# Fitting a minibinder to an AraC effector-binding domain

A surface that mixes aromatic rings with charged groups poses a double problem: a binder must cover the greasy patches without stranding the nearby charges away from water or a polar partner. This site, on a bacterial AraC effector-binding domain-containing protein, sets tryptophans and phenylalanines among glutamates and lysines.

Target sequence: MEYEIVDYGGVTIVGISSRVDNSDAGFKKIELLWKEFFERSIKRKLGLEGDSEICEAYFDYESDANGPYTIVLGALLHPYVPPMNEELVMHHVEKGRYAKFHTANPNGIRDVWKHVWGRTDLNRRYACDFELISSQGADVYVSVK

Starting 66-residue helical minibinder: MREVMESVLEVVSQLTLGNVSEVPQRVERVLEEARHDPASGATEDDLQVLWILAARLMKHRLLRMQ

This is the structural model for those sequences.
């Protein structure tokens, strides 16, 4: 699977969040977060229209993918975005190096992560990994050293 | 509208390593039926969000299977 090392970050993610891990209980919390995103119309509240990108971000890893981490589900904040309601959170993504993967199908995100977990040569940093998702596909940014 | 989400979630709940290629097609069928059913109340934006929701939940469930 091809990827490009890019300099990116220096952006802010705004959305709803949960502290999770990859246990059964952790995945139930992730499912509840996605249900909340739909039921509360978070896409509309963030000013996302039509095929605007949804951002799913993973950060504050306790260790690596085997430990707890924070998930935020939302969007990249534009400087002129209206004030947030009290239940939205903001996370600053530091400038840095990322392995950028592209898939033309949102279902391809699963294959990207399976590929990333199956290799040991990416030199992952575990700072903030994130996805920018639309109906046309997704870009997956994996934080690297 | 909640009924469409619940139907999608029910399909995703049936995901196994043995049916990983079939479940996305079943989700698409649920969404297509909702698109053509005026009683569903689903907009194209709703269907887009539900599709992405299903894709992300399938990813997380597959992590647990490995």
């Amino acid at each position: 699977m091809e990827y490009e090392i890019v300099d990116y970050g220096g952006v802010t993610i705004v959305g709803i969040s949960s502290r999770v891990d990859n246990s059964d209980a952790g995945f139930k919390k992730i499912e509840l977060l996605w249900k909340e995103f739909f039921e509360r119309s978070i896409k509309r509240k963030l000013g996302l229209e039509g095929d605007s990108e949804i951002c799913e971000a993973y950060f504050d890893y306790e260790s690596d993918a085997n430990g707890p981490y924070t998930i935020v589900l939302g969007a990249l904040l534009h400087p002129y975005v209206p004030p947030m309601n009290e239940e939205l959170v903001m996370h600053h993504v530091e400038k840095g190096r990322y392995a950028k993967f592209h898939t033309a199908n949102p279902n391809g995100i699963r294959d990207v992560w399976k590929h990333v977990w199956g290799r040991t040569d990416l030199n992952r940093r575990y700072a903030c990994d994130f996805e920018l998702i639309s109906s046309q596909g997704a870009d997956v940014y994996v934080s690297v050293k | 509208m909640r009924e469409v989400m619940e139907s999608v979630l029910e399909v995703v709940s049936q995901l196994t390593l043995g049916n990983v290629s079939e479940v996305p097609q079943r989700v698409e069928r649920v969404l297509e039926e909702a698109r053509h059913d005026p009683a569903s109340g689903a907009t194209e934006d709703d269907l887009q969000v539900l599709w992405i929701l299903a894709a992300r939940l399938m990813k997380h469930r597959l992590l647990r299977m490995q």

Nothing here is measured in a laboratory, as the structures and effects on binding are all computed. Each round changes the best design so far, called the parent. The starting design cannot be placed reliably on the target.

## Round 1: L53Y

L53Y leaves predicted binding about the same. Neither leucine nor tyrosine at this position in the binder's third helix gives a trustworthy complex, so there are no contacts to compare. The parent stays.

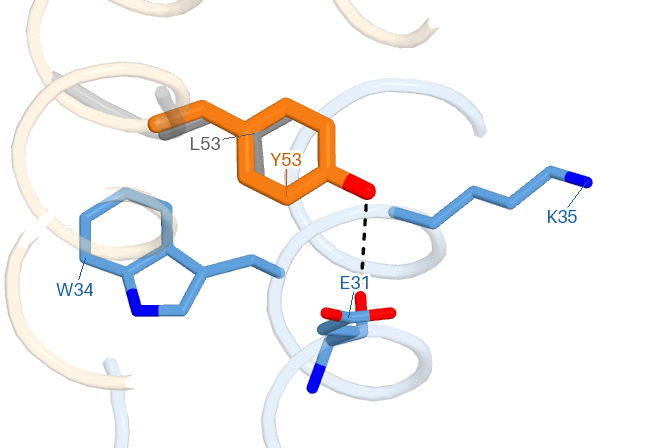
L53Y near target Glu31, Trp34 and Lys35, with the old side chain gray, the new one orange and target residues blue. Throughout, dashed lines are the polar contacts of just the one model drawn; the text goes by what most predictions agree on, which may be fewer bonds.

## Round 2: L53D/A55Y

L53D/A55Y is predicted to bind worse. The pair adds a charge and a large ring to the third helix, but placement remains uncertain and neither change can be blamed individually.

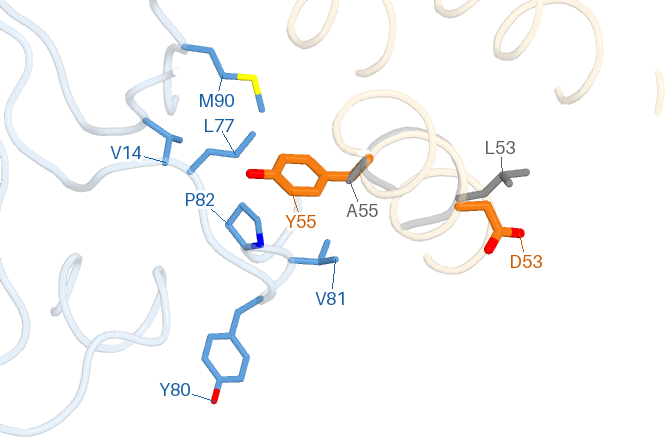
L53D/A55Y near target Leu77, Tyr80 and Met90, with the old binder overlaid on the new pose.

## Round 3: W51Y

W51Y is predicted to bind far better. The binder now takes a credible position, its Tyr51 hydrogen-bonding to target Asn105 and resting against Pro106 and Ser135. Shedding the bulky indole may be what lets the helix settle. This becomes the parent.

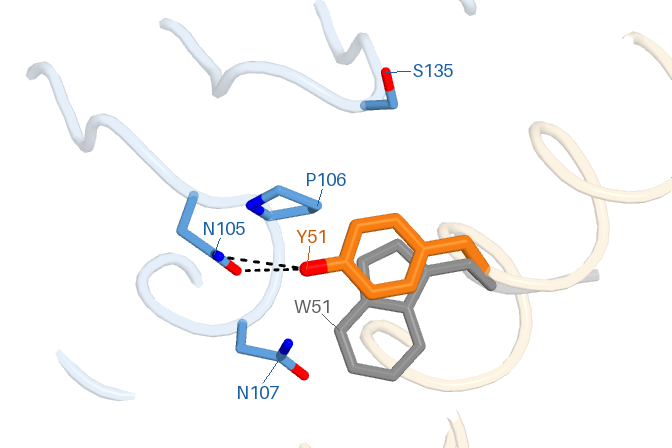
W51Y beside target Asn105, Pro106, Asn107 and Ser135.

## Round 4: L57M

L57M is expected to hurt. Binder Leu57 lies against target Glu31 and Trp34, and methionine keeps both while also reaching Ile30. The extra reach may not repay the cost of ordering a more flexible chain, and leucine stays.

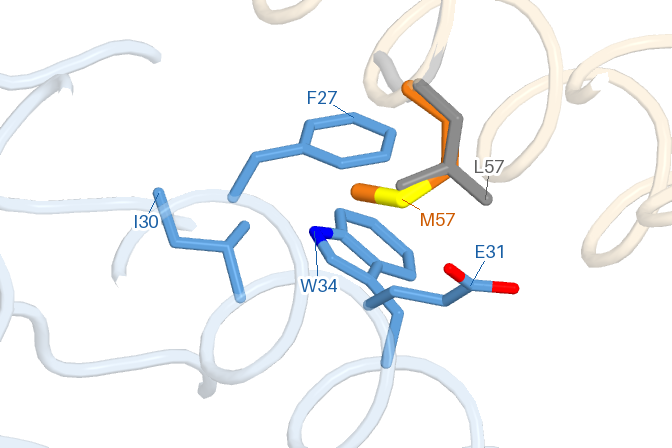
L57M with target Phe27, Ile30, Glu31 and Trp34.

## Round 5: I52L

With I52L, predicted binding is weaker. Both isomers touch target Trp34 and Ile133, but leucine trades Ser134 for Ile54 and Pro106, while binder Pro24 loses target Asn107. Moving the side chain's branch point may shift how the binder sits.

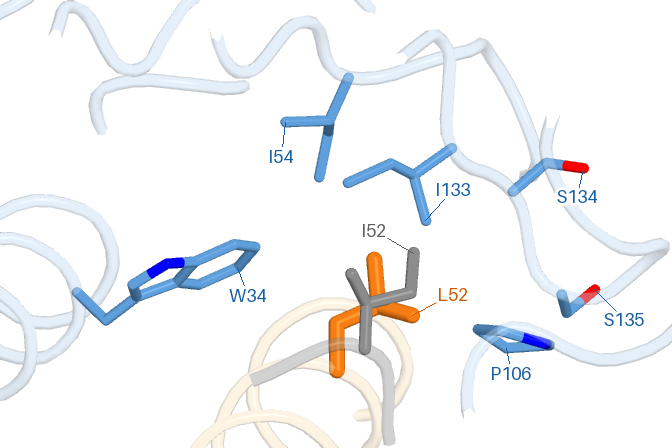
I52L among target Trp34, Ile54, Pro106, Ile133 and Ser134.

## Round 6: V20W

V20W is expected to be a weaker binder. Val20, in the binder's second helix, only grazes target Arg110, and tryptophan finds no lasting partner on the target. The large ring apparently adds hydrophobic surface without extending the interface.

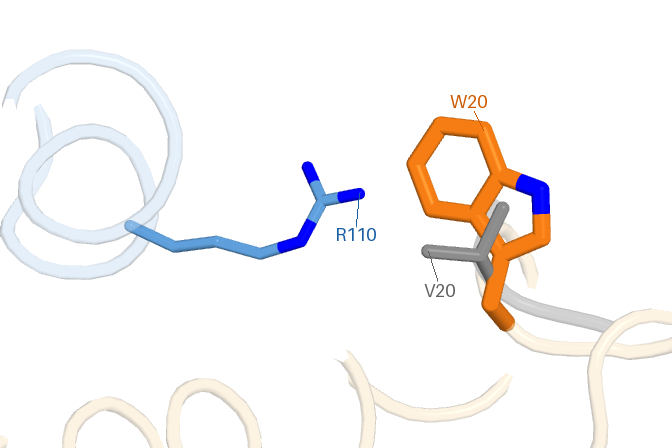
V20W and target Arg110.

## Round 7: V49A/K59I

V49A/K59I is predicted to bind far more weakly, and its placement becomes unreliable. In the parent, Val49 nestles against target Phe37, Phe38 and Lys43. Binder Lys59 forms a salt bridge with target Glu131, hydrogen-bonds to Tyr58 and lies along Arg110 and Trp113. Lost packing, lost polar pairing or both could be responsible.

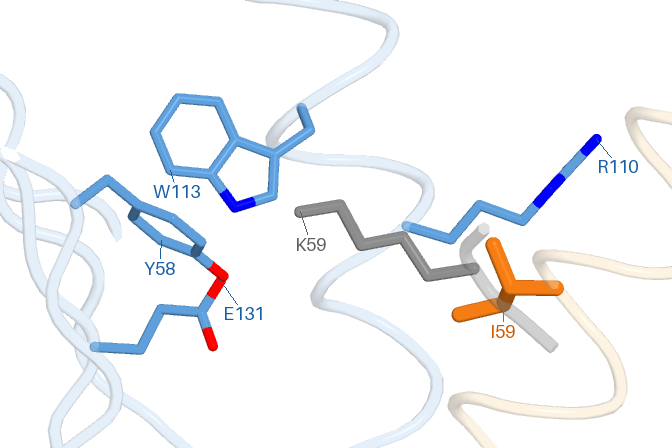
K59I with target Tyr58, Arg110, Trp113 and Glu131.

## Round 8: R64T

R64T is predicted to bind worse. Binder Arg64 touches target Phe27 and pairs its charge with Asp24, whereas threonine merely brushes Asn22, Ser23 and Asp24. The lost contacts may contribute, as may threonine's poor suitability for a helix.

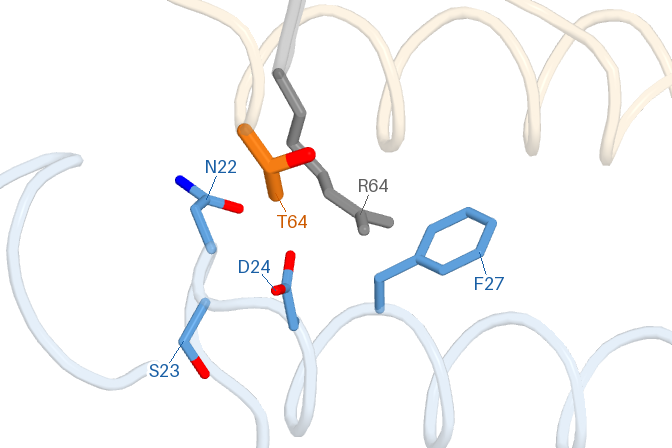
R64T near target Asn22, Ser23, Asp24 and Phe27.

## Round 9: L63I

Predicted binding is essentially unchanged by L63I. Both binder side chains meet target Trp117, with isoleucine exchanging Lys114 for Asn22. Covering the ring may be enough here, and the parent keeps leucine.

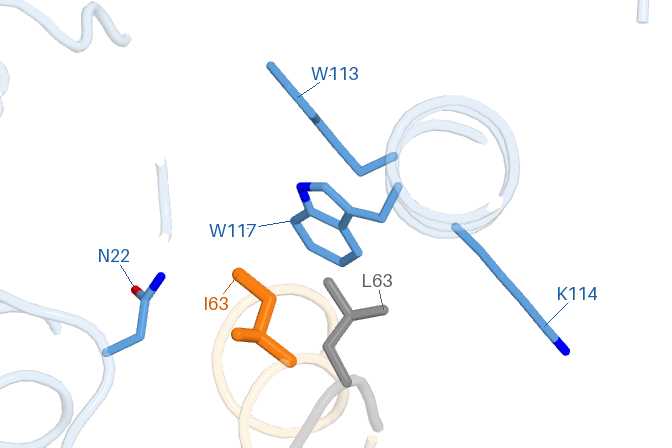
L63I beside target Asn22, Trp113, Lys114 and Trp117.

## Round 10: L50M

L50M is predicted to bind more weakly. Either residue contacts target Phe38, but with methionine, binder Pro24 loses target Asn107 and binder Tyr51 loses target Ser135. A change that preserves its own contact can apparently still disturb others.

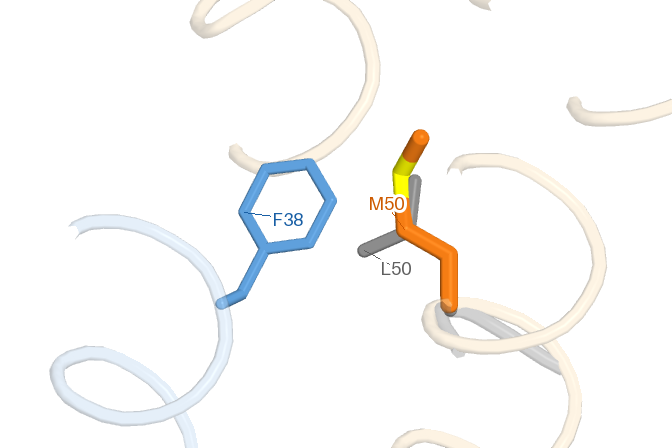
L50M against target Phe38.

## Round 11: L9K/R56Y

L9K/R56Y is expected to be a much weaker binder, with no dependable placement. The parent's Leu9, in the first helix, leans on target Lys35, where a second lysine could be repelled. Binder Arg56 forms salt bridges with target Glu56 and Glu131, hydrogen-bonds to Tyr58 and touches Trp34, Ile109 and Ile133. A rigid ring may fit poorly there, though the two effects cannot be separated.

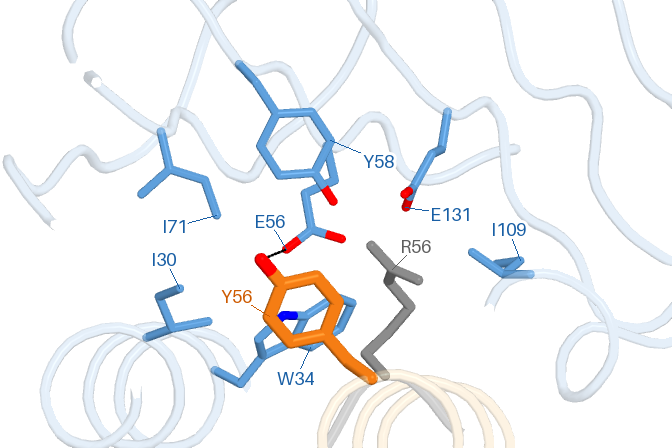
R56Y among target Trp34, Glu56, Tyr58, Ile109 and Glu131.

## Round 12: L53M

L53M is predicted to bind more tightly. Methionine rests against target Trp34 as leucine does, and binder Leu57 now also reaches target Ile30. The unbranched chain may adapt to the indole and let its neighbor settle closer. Met53 is carried forward.

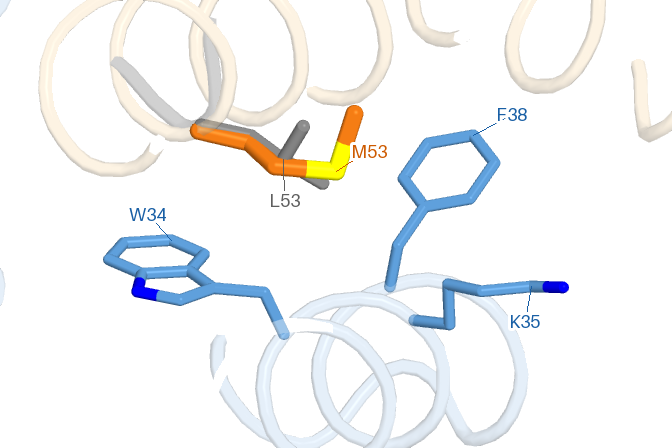
L53M with target Trp34, Lys35 and Phe38.

## Round 13: H60L

Predicted binding is weaker with H60L. Leucine preserves histidine's contacts with target Phe27 and Ile30 but cannot replace its hydrogen bond to Glu56. Binder Leu63 gains target Phe27, yet the binder's first helix loses salt bridges to target Lys35 and Glu39. This position seems to need polarity as well as bulk.

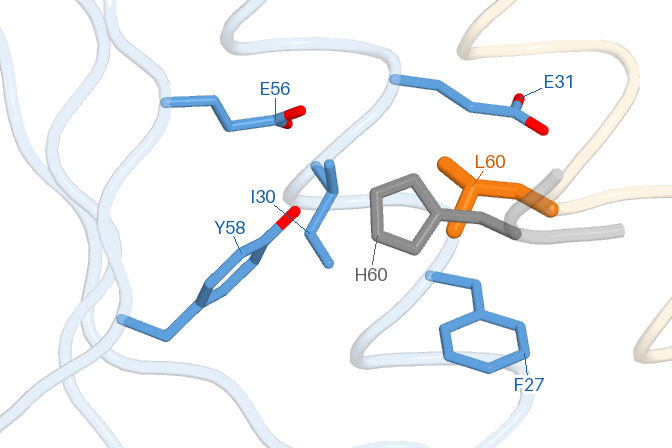
H60L near target Phe27, Ile30, Glu56 and Tyr58.

## Round 14: V49E/R64Y

V49E/R64Y is expected to hurt. Binder Glu49 keeps valine's neighbors, bringing a charge beside target Phe37 and Phe38, while binder Asp45 loses its salt bridge to target Lys43. Binder Tyr64 touches target Ser23 and Asp24 but gives up Phe27 and arginine's charge pairing. Either change could account for the outcome.

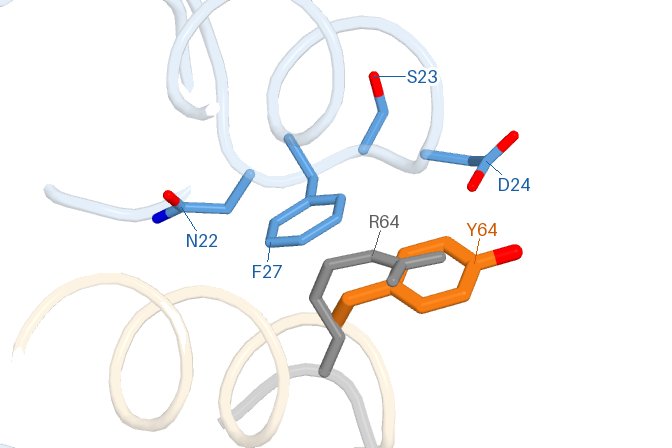
R64Y beside target Asn22, Ser23, Asp24 and Phe27.

## Round 15: Y51T/R61K

Y51T/R61K is expected to be a stronger binder and becomes the parent. Binder Thr51 gives up tyrosine's target contacts, and Lys61 touches target Phe27 as arginine does, so the local contacts do not explain the gain. Elsewhere, binder Lys59 gains a salt bridge to target Glu56, and binder Arg56 trades its hydrogen bond to target Tyr58 for bonds to the backbone of Ile54 and Glu131. The pair may reseat the helix.

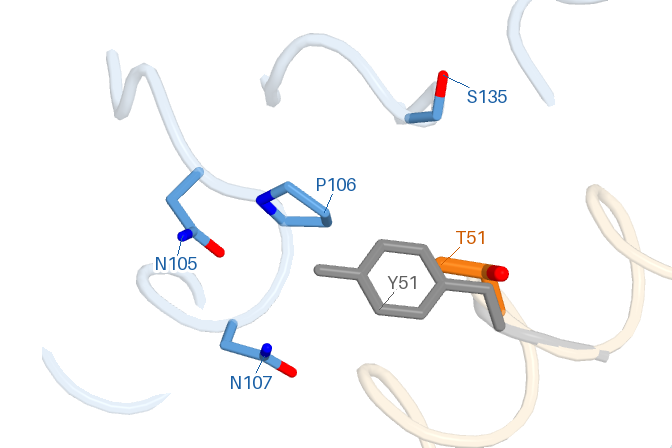
Y51T with target Asn105, Pro106, Asn107 and Ser135.

## Round 16: A55Q/R64A

A55Q/R64A is predicted to bind about as well as the parent and is not kept. Binder Gln55 retains target Pro106 but loses Asn107, and binder Ala64 gives up target Phe27 and the Asp24 salt bridge. That bridge may be dispensable when a helix-favoring residue replaces arginine, or the changes may offset each other.

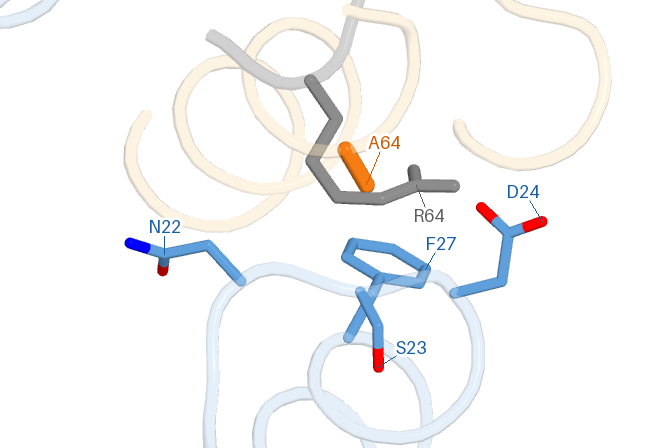
R64A near target Asn22, Ser23, Asp24 and Phe27.

## Round 17: R56Q

R56Q is predicted to bind better and is carried forward. Glutamine stays against target Trp34 and Ile133, replacing arginine's salt bridges to target Glu56 and Glu131 with hydrogen bonds. A compact, neutral amide may satisfy these acids while costing less to remove from water.

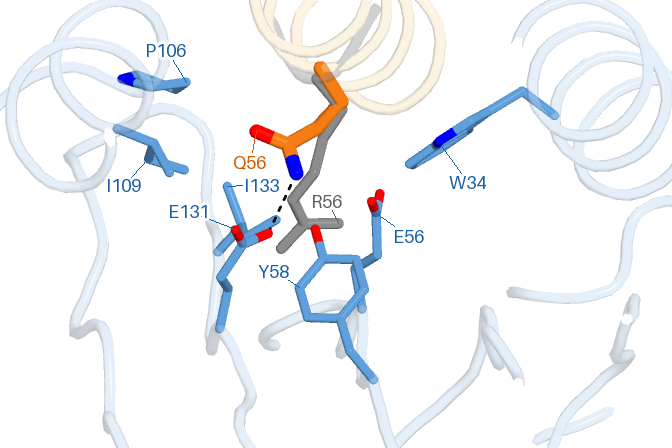
R56Q among target Trp34, Glu56, Glu131 and Ile133.

## Round 18: T51Y

T51Y makes little difference to predicted binding, so threonine stays. It has no persistent target partner, whereas tyrosine hydrogen-bonds to target Asn105 and Asn107 and touches Pro106 and Ser135. These contacts apparently bring little net benefit.

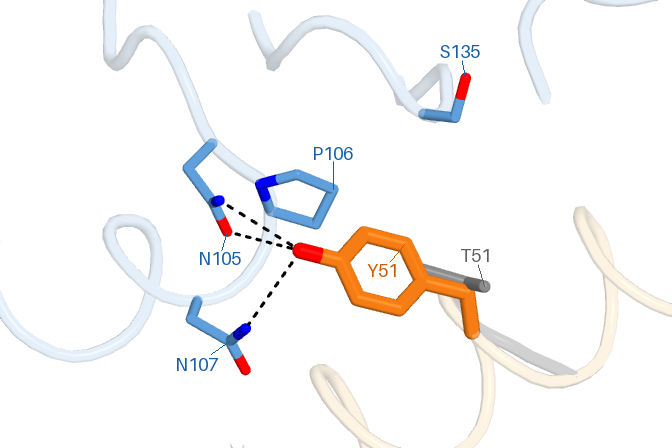
T51Y beside target Asn105, Pro106, Asn107 and Ser135.

## What the predictions favor

The best design overall carries W51T/L53M/R56Q/R61K and is predicted to bind far better than the start, with a confidently modelled interface.

Final sequence: MREVMESVLEVVSQLTLGNVSEVPQRVERVLEEARHDPASGATEDDLQVLTIMAAQLMKHKLLRMQ

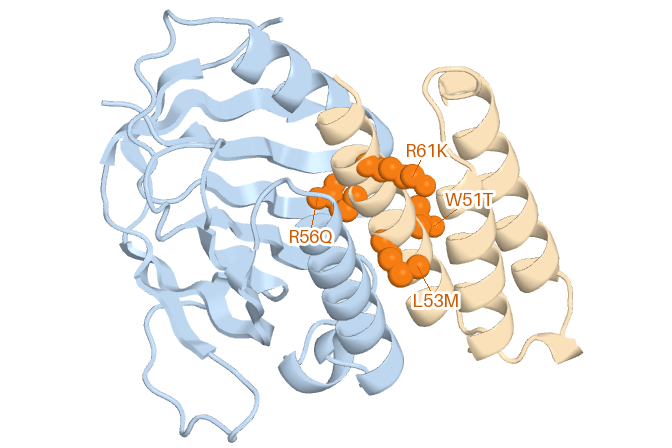
The final complex, with the target pale blue, the binder pale orange and side chains that differ from the start as orange spheres.

The binder's third helix carries most of the interface. Against the target's aromatic patch of Trp34, Phe37 and Phe38, the predictions favor binder Val49, Leu50, Ile52, Met53 and Leu57. Shape matters here: methionine is expected to help at 53 but hurt at 50 and 57.

Around target Glu56, Tyr58 and Glu131, they favor hydrogen-bond donors, namely binder Gln56, His60 and probably Lys59. Binder position 51 accepts threonine or tyrosine, and 63 accepts leucine or isoleucine.

In the binder, the predictions disfavor tryptophan at 20 or 51, leucine at 52 or 60, and threonine at 64. Paired changes also caution, less certainly, against shrinking or charging Val49 and against placing a ring at 56.